Designing an antibody Fv against an Actinomycetes ATP-binding protein

The site on this ATP-binding protein from Actinomycetes posed a mixed chemical problem. A strand offered backbone groups for hydrogen bonding, while a neighbouring helix presented nonpolar side chains among polar ones. A binder had to cover the greasy surface without burying polar groups unpaired.

Target sequence: MDIRIGVQNVAREVALETDASADEVTAQVTEALQNKSLLRLTGAKGETVLIPAEIIGYVELGKETSRPVGFAAGH

Starting Fv: VH: EVQLVESGGGLVQPGGSLRLSCAASGFITLGLFRHWVRQAPGKGLEWVASIFPLLGDTSYADSVKGRFTISADTSKNTAYLQMNSLRAEDTAVYYCARSYVDYGSGSSPSSRAMDYWGQGTLVTVSS VL: DIQMTQSPSSLSASVGDRVTITCRASQSISSYLAWYQQKPGKAPKLLIYSASSLQSGVPSRFSGSRSGTDFTLTISSLQPEDFATYYCQQYYSSTNTFGQGTKVEIK

Here is the predicted structure of the unmutated complex.
């Protein structure tokens, strides 16, 4: 599943392909927001993305899979 | 690209109940507030209720507290308004809207401006 | 609740005119104010957010300003598609509040 993360005041999205389900990602985002902690996401290629909860603007959950992703330009 | 589609409006008698739905098209997006705003015939906009689904925070206008309940199902990209004990003054077009969250320097999430609106669903409360 | 007092309630203007609409908040709301346009039978459309920031896709003839608790929407040269009702809205508090609206009509 492809996910895109909008960071407040940053034009570029963080993009990641994950093996996690939509429910698992939703739970991770919810926990980070509740605890005001670090959102930790692990990509399908073993990459790790760390985002402080207070700068998350949005998290878009896609249905498409099987794309190499990194910190690419969005928008 | 984002469309919000309200449904569930109709004619209902005073004291009745109705449930409105607001389905958002496209991918599920986390970090959104969902809102209901109504407009009585020939009148201005009146905010009704808001929810931040990830944290469950809700707020209501005084005119609807205790009668209306806003809810959301993030997995269905849908927000709801349960309207109970309906009165003639609840007659309006009900719009749903969304807004991005803003954390600012505060400890609690807050709503930004409502950047996408649905086209509304008419609720008529009449005997 | 924060009350938003909008003026005028209506105005008549011609194409090409400069139009100014004002909105006053009953207390400080910082810059957490939006302006919306609504045409008959249509949903509202966001024009201005954060008091002065233009929403994407909105023509540059629209602008917003703030002086304390007084907020202004200006249309620099009125176009035929601008005849509509305009609303301000505060989003400083969780109990969002709209102004009563300003109808802009053809003279």
């Amino acid at each position: 599943m492809d996910i895109r993360i909008g960071v407040q005041n940053v034009a570029r999205e963080v993009a990641l392909e994950t093996d996690a389900s939509a429910d698992e990602v939703t739970a991770q985002v919810t926990e980070a927001l509740q605890n005001k902690s670090l959102l930790r996401l692990t990509g399908a290629k073993g990459e790790t993305v760390l985002i402080p909860a207070e700068i998350i603007g949005y998290v878009e959950l896609g249905k498409e899979t099987s794309r190499p992703v990194g910190f690419a330009a969005g928008h | 690209e984002v469309q919000l589609v309200e449904s569930g409006g109709g004619l209902v008698q005073p004291g009745g109940s109705l449930r409105l739905s607001c389905a958002a098209s496209g991918f599920i997006t986390l970090g959104l507030f969902r809102h209901w705003v109504r407009q009585a015939p020939g009148k201005g906009l009146e905010w009704v209720a808001s929810i931040f689904p990830l944290l469950g925070d809700t707020s209501y206008a005084d005119s609807v507290k205790g009668r209306f309940t806003i809810s959301a199902d993030t997995s269905k990209n849908t927000a709801y308004l349960q309207m109970n004990s309906l009165r003639a003054e609840d007659t309006a077009v009900y719009y749903c809207a969304r807004s991005y969250v803003d954390y600012g320097s505060g400890s609690s999430p807050s709503s930004r401006a409502m950047d996408y609106w649905g086209q509304g669903t008419l609720v008529t409360v009449s005997s | 609740d924060i009350q938003m007092t909008q003026s005028p309630s209506s105005l008549s203007a011609s194409v090409g005119d400069r139009v100014t609409i004002t909105c006053r908040a009953s207390q400080s709301i910082s810059s957490y104010l939006a302006w919306y346009q609504q045409k008959p039978g249509k949903a509202p459309k966001l024009l201005i957010y954060s008091a002065s920031s233009l929403q994407s896709g909105v023509p540059s003839r629209f602008s917003g300003s703030r002086s304390g608790t007084d907020f202004t929407l200006t249309i620099s040269s009125l176009q035929p598609e601008d005849f509509a009702t305009y609303y301000c809205q505060q989003y400083y508090s969780s109990t969002n509040t709209f102004g009563q609206g300003t109808k802009v009509e053809i003279k």

All structures and binding effects described here came from computational prediction rather than laboratory measurement. Numbering is sequential along each chain, not by an antibody scheme.

At the start, heavy-chain I28 and L30 in CDR-H1 paired through backbone hydrogen bonds with target L61 and V59. Heavy-chain L54, L55 and Y103 gathered around target L33, and heavy-chain Y100 lay against target Y58. Each trial modified the best design so far, called the reference.

In trial 1, per the model, heavy-chain L30W/G31T/Y103W probably impaired recognition severely. L30 had nestled among target T26, V29, V59 and L61, G31 had grazed target G57, and Y103 had covered target L33, E54 and I56. The variant could not be placed reliably. All three substitutions added bulk, so crowding was plausible.

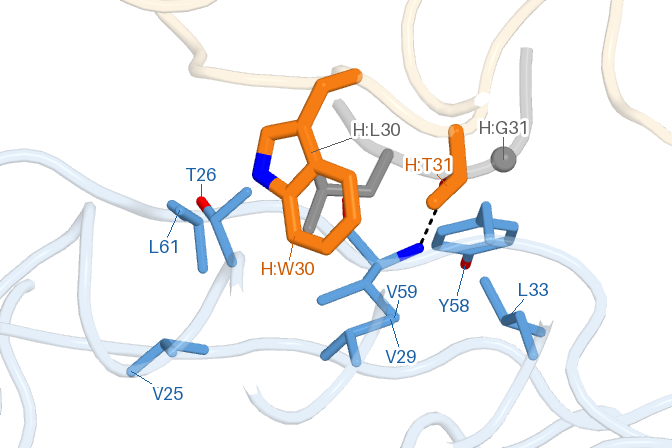
Heavy-chain L30W/G31T near target T26, V29, V59 and L61, with old side chains gray, new ones orange and target residues blue. The close-ups each come from a single predicted structure, whose polar contacts are dashed; a bond that most other predictions lack is treated as absent in the text.

Trial 2 scored heavy-chain L30I/F52Y/L55Y, and the verdict was a predicted loss. Isoleucine moved the branch point of residue 30 next to the backbone that had paired with target V59. The tyrosines added hydroxyls at positions bordering nonpolar target L33. Either change might have hurt, but no dependable complex emerged to distinguish them.

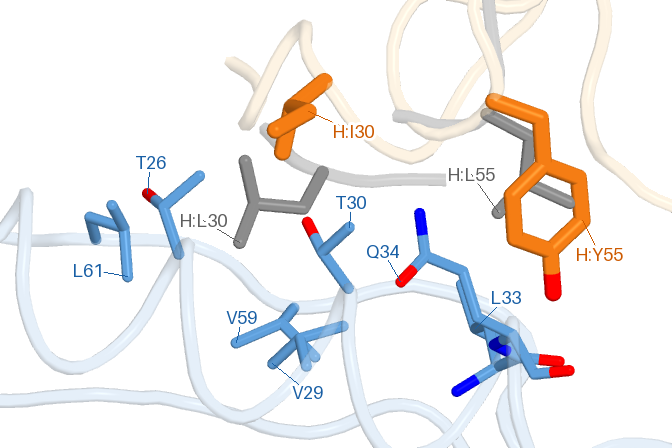
Heavy-chain L30I/L55Y laid onto the reference pose, near target V29, L33, Q34 and V59.

In trial 3, the modelled complex bearing heavy-chain T29F/F52I/D102S was likely much looser than the reference. The original residues had only brushed the target, at Y58 through E60, L33 and Q8 respectively. Those light contacts did not explain the loss, and the new binding geometry was uncertain.

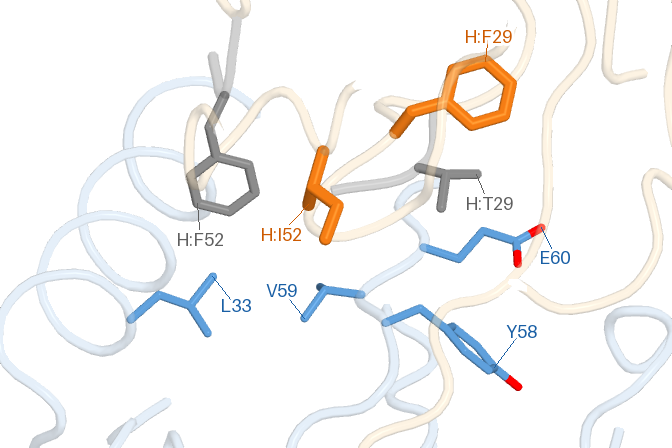
Heavy-chain T29F/F52I beside target L33, Y58, V59 and E60.

In trial 4, the model indicated that heavy-chain T29Q/V101K/G106S probably enhanced recognition greatly. Where threonine had skimmed the strand, Q29 lay against target Y58 and E60 and hydrogen-bonded to E60, suggesting that its longer reach and amide suited this spot. K101 replaced valine's faint contacts with a backbone hydrogen bond to target Q8, while residue 106 still made no lasting contact.

Elsewhere, heavy-chain L32 gained contact with target Y58 and heavy-chain Y100 with target Q8 and G57, although heavy-chain L54 eased off target L33. No single substitution could be credited, and all three were carried forward as the new reference.

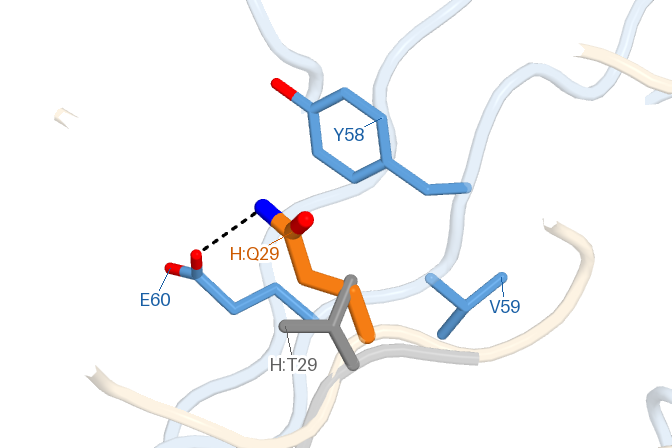
Heavy-chain T29Q beside target Y58, V59 and E60.

Trial 5 assessed heavy-chain G31V/D102N/G104T and returned a predicted loss. V31 reached target V59, N102 grazed target Q8, and residue 104 stayed out of contact. The binder also shifted, picking up contacts at the target's tail, including light-chain Y49 with target G74. Heavy-chain Q29 and L32 lost their packing against target Y58, and heavy-chain Y100 against target Q8, apparently a poor exchange.

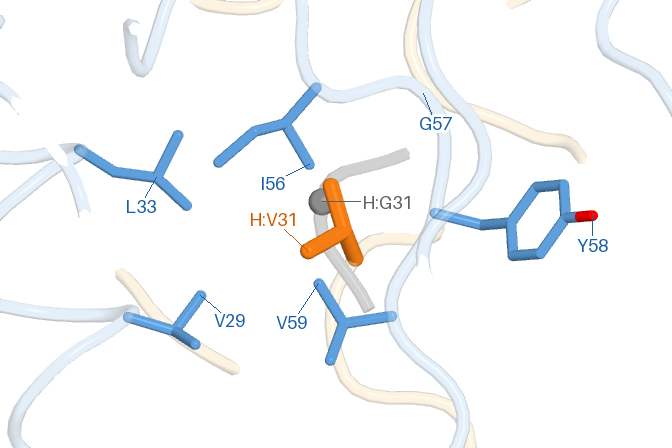
Heavy-chain G31V near target G57, Y58 and V59.

In trial 6, the complex with heavy-chain Y100R/S111Q and light-chain N96L was predicted to be far looser than the reference. Of the replaced residues, only Y100 had steadily touched the target, at Q8, G57 and Y58. Trading its ring for a flexible cation was the likeliest cause, although the variant's placement was unresolved.

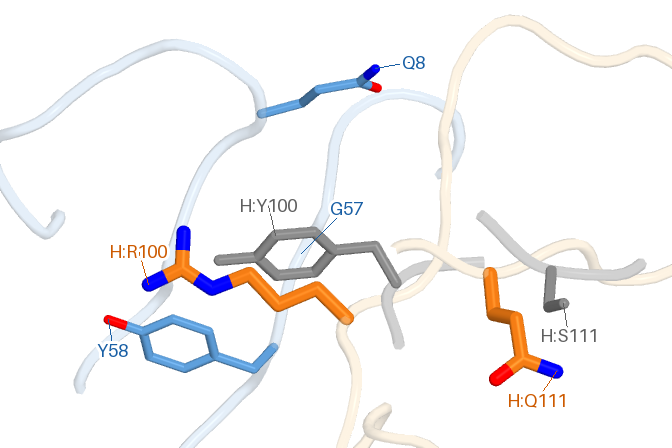
Heavy-chain Y100R/S111Q with target Q8, G57 and Y58.

In trial 7, heavy-chain L30F/F52Y/Y100G probably weakened recognition greatly, according to the model. Glycine removed the ring lying on target Y58, phenylalanine enlarged the residue between helix and strand, and tyrosine added polarity to a ring touching target L33. With no credible arrangement predicted, their effects could not be separated.

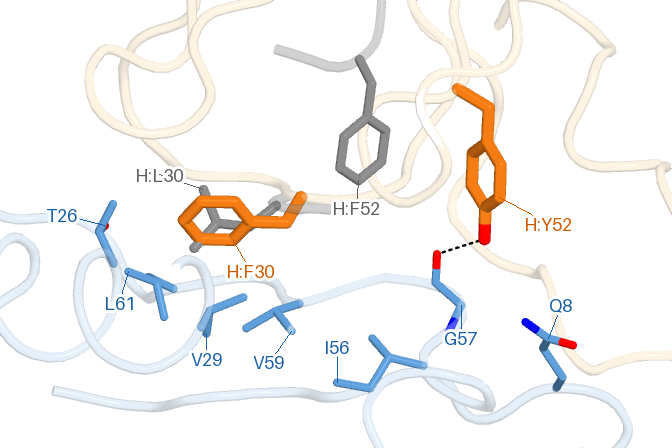
Heavy-chain L30F/F52Y near target T26, V29, I56 and V59.

Trial 8 scored heavy-chain F27Y/L30V/L54Y, with a large predicted loss as the verdict. F27 had rested on target E60, G62 and K63, and L54 had skirted the helix. Valine may have been too short to fill the space of L30, or the tyrosines awkward to accommodate. No reliable complex showed which.

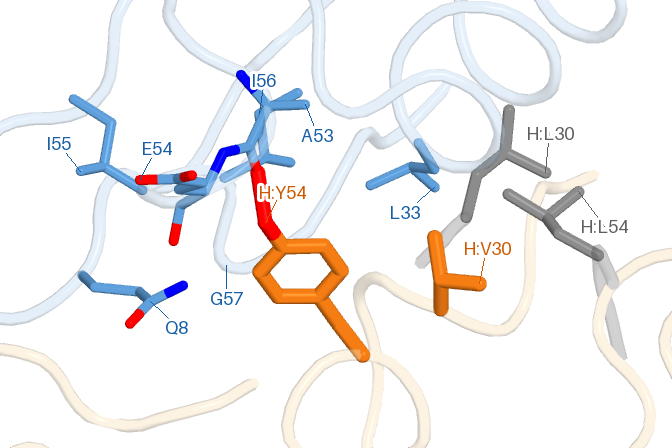
Heavy-chain L30V/L54Y with target Q8, L33 and A53 through G57.

In trial 9, the computed complex carrying heavy-chain Q29L/L54H/R112Y was likely much looser than the reference. Q29 had hydrogen-bonded to target E60, and R112 to target Q8. Leucine's side chain could form no such bond, and tyrosine lacked arginine's charge and flexibility. Lost polar pairing was a reasonable inference, though the new contacts were undetermined.

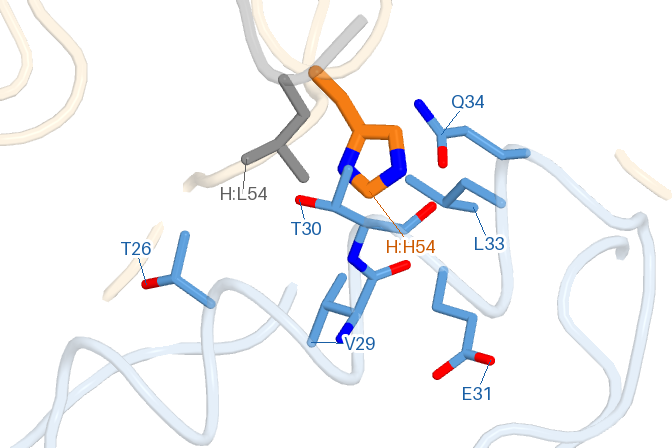
Heavy-chain L54H overlaid on the reference pose, beside target T26, V29, T30 and L33.

In trial 10, per the model, heavy-chain Q29I/Y100N/R112Y probably impaired recognition severely. These substitutions removed the amide at target E60, the ring on target Y58 and the arginine at target Q8. The binder found no convincing position, perhaps because several neighbouring supports went together.

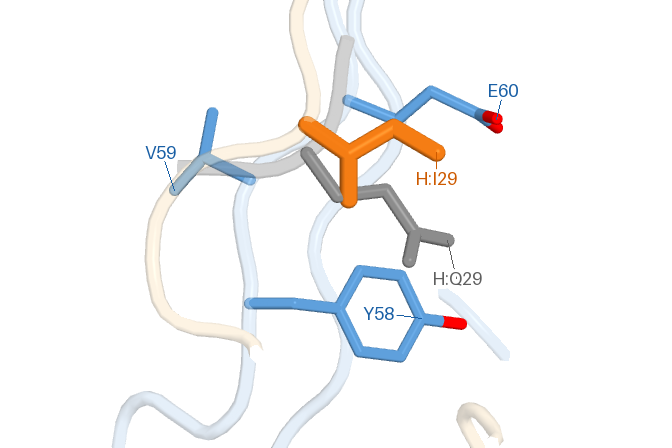
Heavy-chain Q29I beside target Y58, V59 and E60.

Trial 11 evaluated heavy-chain I28E/Q29T/Y103R, and the prediction was a large loss. I28 had covered target L61, and Y103 target L33, A53 and E54, so charges replaced two residues that had shielded leucines. Residue 29 also reverted to the shorter threonine. Each change could have contributed, and the resulting geometry was uncertain.

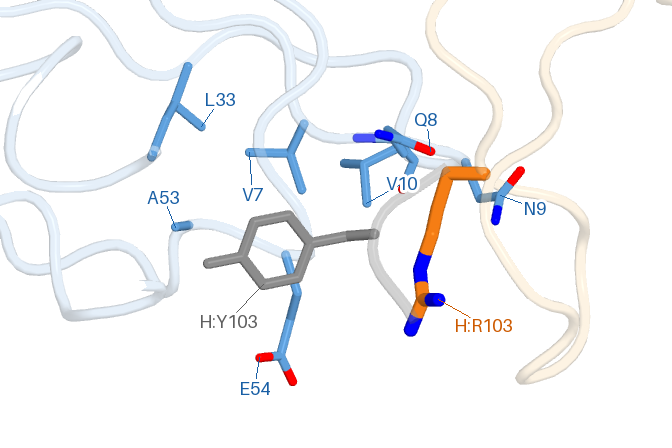
Heavy-chain Y103R laid onto the reference pose, near target Q8, L33, A53 and E54.

In trial 12, the complex bearing heavy-chain I28V/L30Y/L55V was expected to be far looser than the reference. The valines shortened side chains that had touched target L61 and Q34, while tyrosine brought a large, polar-tipped ring to a mostly nonpolar recess. A shape mismatch seemed likely, but the model could not settle on a placement.

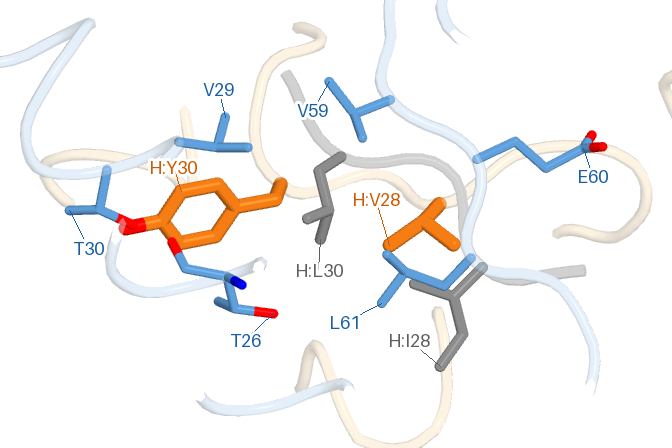
Heavy-chain I28V/L30Y superimposed on the reference pose, with target T26, V29, V59 and L61.

In trial 13, the model suggested that heavy-chain L30M/L32F/R112H greatly reduced recognition. The leucines had met the target's recess and Y58, and histidine was shorter than the arginine that had reached target Q8. No trustworthy complex resulted. Keeping positions 30 and 32 hydrophobic was not enough in this combination.

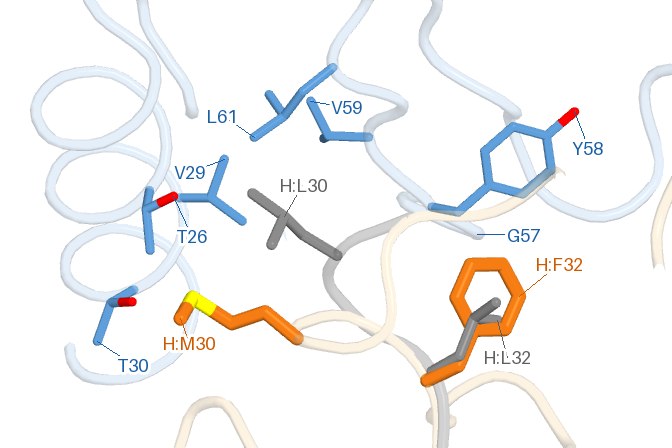
Heavy-chain L30M/L32F laid onto the reference pose, near target V29, Y58, V59 and L61.

Trial 14 scored heavy-chain L32A/L54D/Y103R, and the verdict was a large computed loss. Alanine trimmed a side chain that had lain on target Y58, and the other substitutions put charges at positions flanking target L33. Reduced nonpolar coverage was a plausible cause, though the variant could not be positioned with confidence.

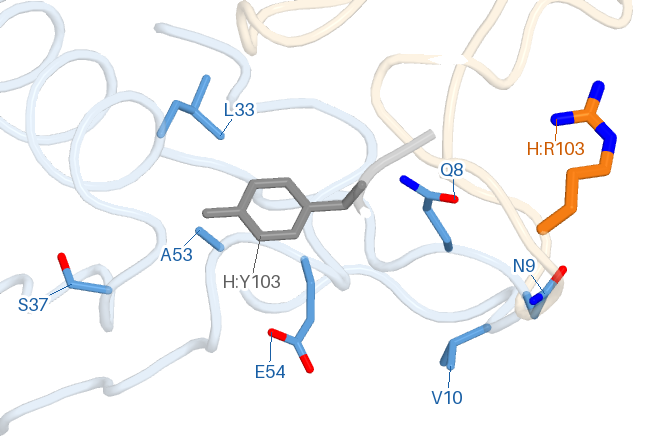
Heavy-chain Y103R overlaid on the reference pose, near target N9, L33, S37 and E54.

In trial 15, the modelled complex with heavy-chain F27M/F52P/L54I was likely much looser than the reference. F27 had touched target E60, G62 and K63, F52 had leaned on target L33, and L54 had grazed the helix. Both rings were lost, and proline may have distorted CDR-H2, but no dependable structure confirmed this.

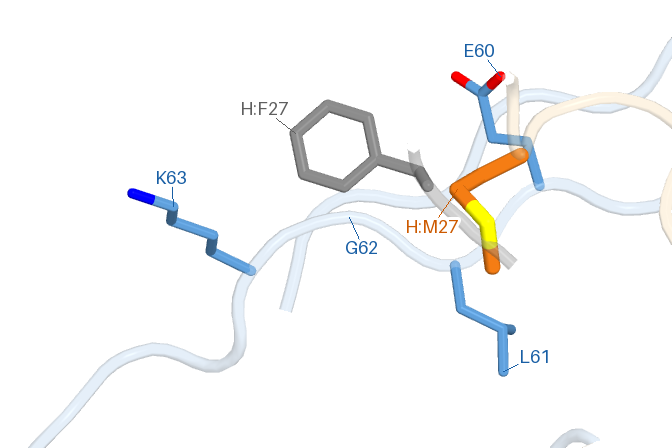
Heavy-chain F27M superimposed on the reference pose, beside target E60 through K63.

In trial 16, per the model, heavy-chain F27P/L54I/Y103I probably enhanced recognition greatly. P27 kept only the contact with target E60. I54 settled against target V29, T30 and L33, which leucine had merely brushed, suggesting a better match of branching to the helix. I103 met target Q8, leaving the tyrosine's former place at target L33, A53 and E54.

Heavy-chain K101 took up that surface, lying against target L33 and hydrogen-bonding to the backbone of target A53 and E54. The smaller residue at 103 may have made room for lysine, whose hydrocarbon stem and ammonium tip suited a leucine beside backbone carbonyls. Heavy-chain Y100 lost its packing against target Q8. L54I had also appeared in trial 15, so it did not guarantee a gain. All three substitutions entered the reference.

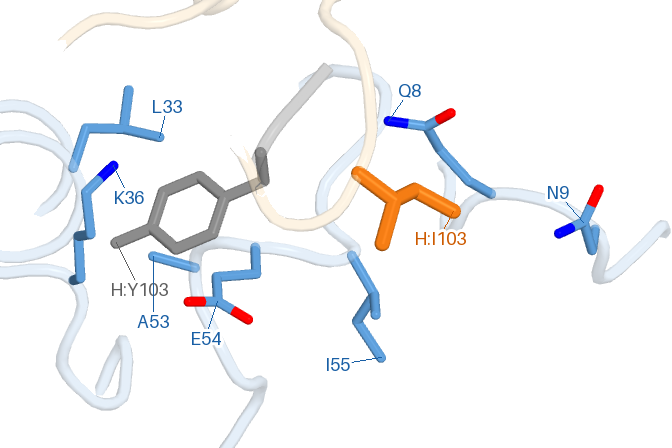
Heavy-chain Y103I among target Q8, L33, A53 and E54.

Trial 17 assessed heavy-chain Y100F/S106W/R112D and returned a predicted loss. F100 retained the contacts with target G57 and Y58. W106 kept serine's backbone hydrogen bond to target K36 and added packing against target K36, A53 and E54. D112, however, lost arginine's bond to target Q8. That loss, the charge reversal or the missing tyrosine hydroxyl may have outweighed the added surface.

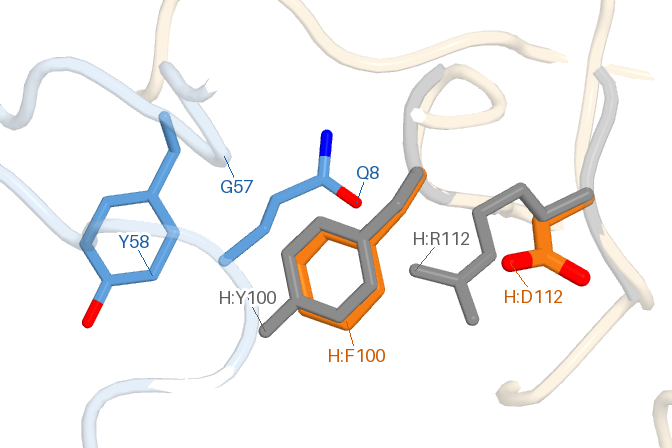
Heavy-chain Y100F/R112D with target Q8, G57 and Y58.

In trial 18, the complex bearing heavy-chain L30F/L32E/S105Y was predicted to be far looser than the reference. A ring replaced the leucine in the recess, a carboxylate replaced the leucine on target Y58, and tyrosine enlarged a residue with a backbone hydrogen bond to target K36. Crowding or charge burial could have been responsible, but the new interface was unresolved.

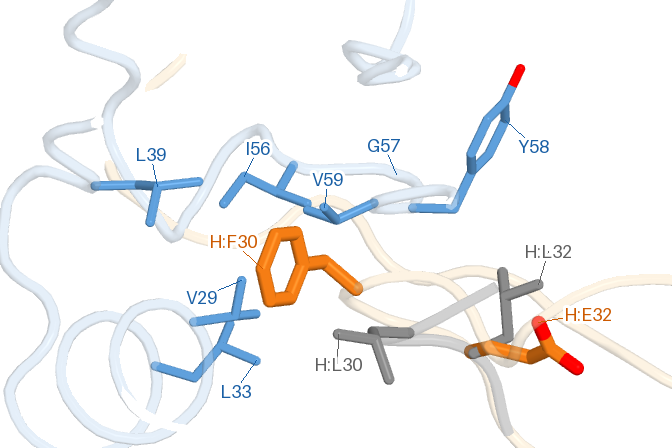
Heavy-chain L30F/L32E laid onto the reference pose, near target V29, L33, Y58 and V59.

The best design overall came from trial 16. It carried heavy-chain F27P/T29Q/L54I/V101K/Y103I/G106S, had a confidently modelled interface, and was predicted to bind far better than the start.

Final Fv: VH: EVQLVESGGGLVQPGGSLRLSCAASGPIQLGLFRHWVRQAPGKGLEWVASIFPILGDTSYADSVKGRFTISADTSKNTAYLQMNSLRAEDTAVYYCARSYKDIGSSSSPSSRAMDYWGQGTLVTVSS VL: DIQMTQSPSSLSASVGDRVTITCRASQSISSYLAWYQQKPGKAPKLLIYSASSLQSGVPSRFSGSRSGTDFTLTISSLQPEDFATYYCQQYYSSTNTFGQGTKVEIK

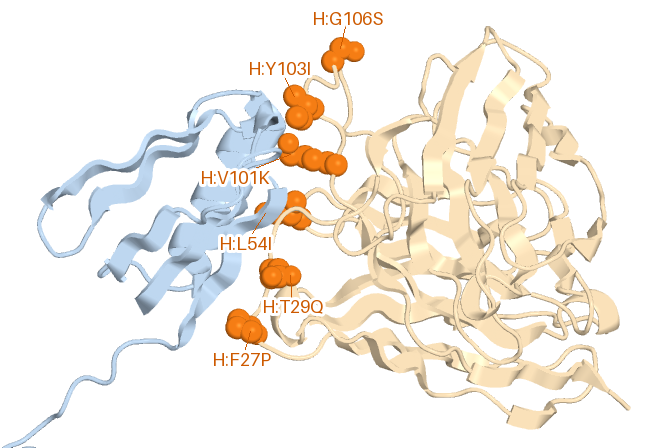
The whole final complex, with the target pale blue, the binder pale orange and side chains that differ from the start as orange spheres.

The predictions favored a heavy-chain interface built on backbone pairing of I28 and L30 with the target strand, with leucine filling the adjacent recess. Around target Y58 and E60, they favored a hydrogen-bonding glutamine at heavy-chain 29, leucine at 32 and an aromatic ring at 100, while proline sufficed at 27. The helix around target L33 suited the nonpolar heavy-chain F52, I54 and L55. In CDR-H3, the preferred arrangement had K101 reaching the backbone of target A53, E54 and I56, a compact hydrophobic I103 and a hydrogen-bonding R112 at target Q8, and heavy-chain S105 and S106 making backbone hydrogen bonds to target K36.

The predictions argued against replacing heavy-chain L30 or R112, removing the ring at 52 or 100, or putting charge at 28, 32, 54 or 103. Those warnings all came from combined substitutions, so none proved an individual effect. Added contacts were not favored when established ones were lost with nothing equivalent taking their place.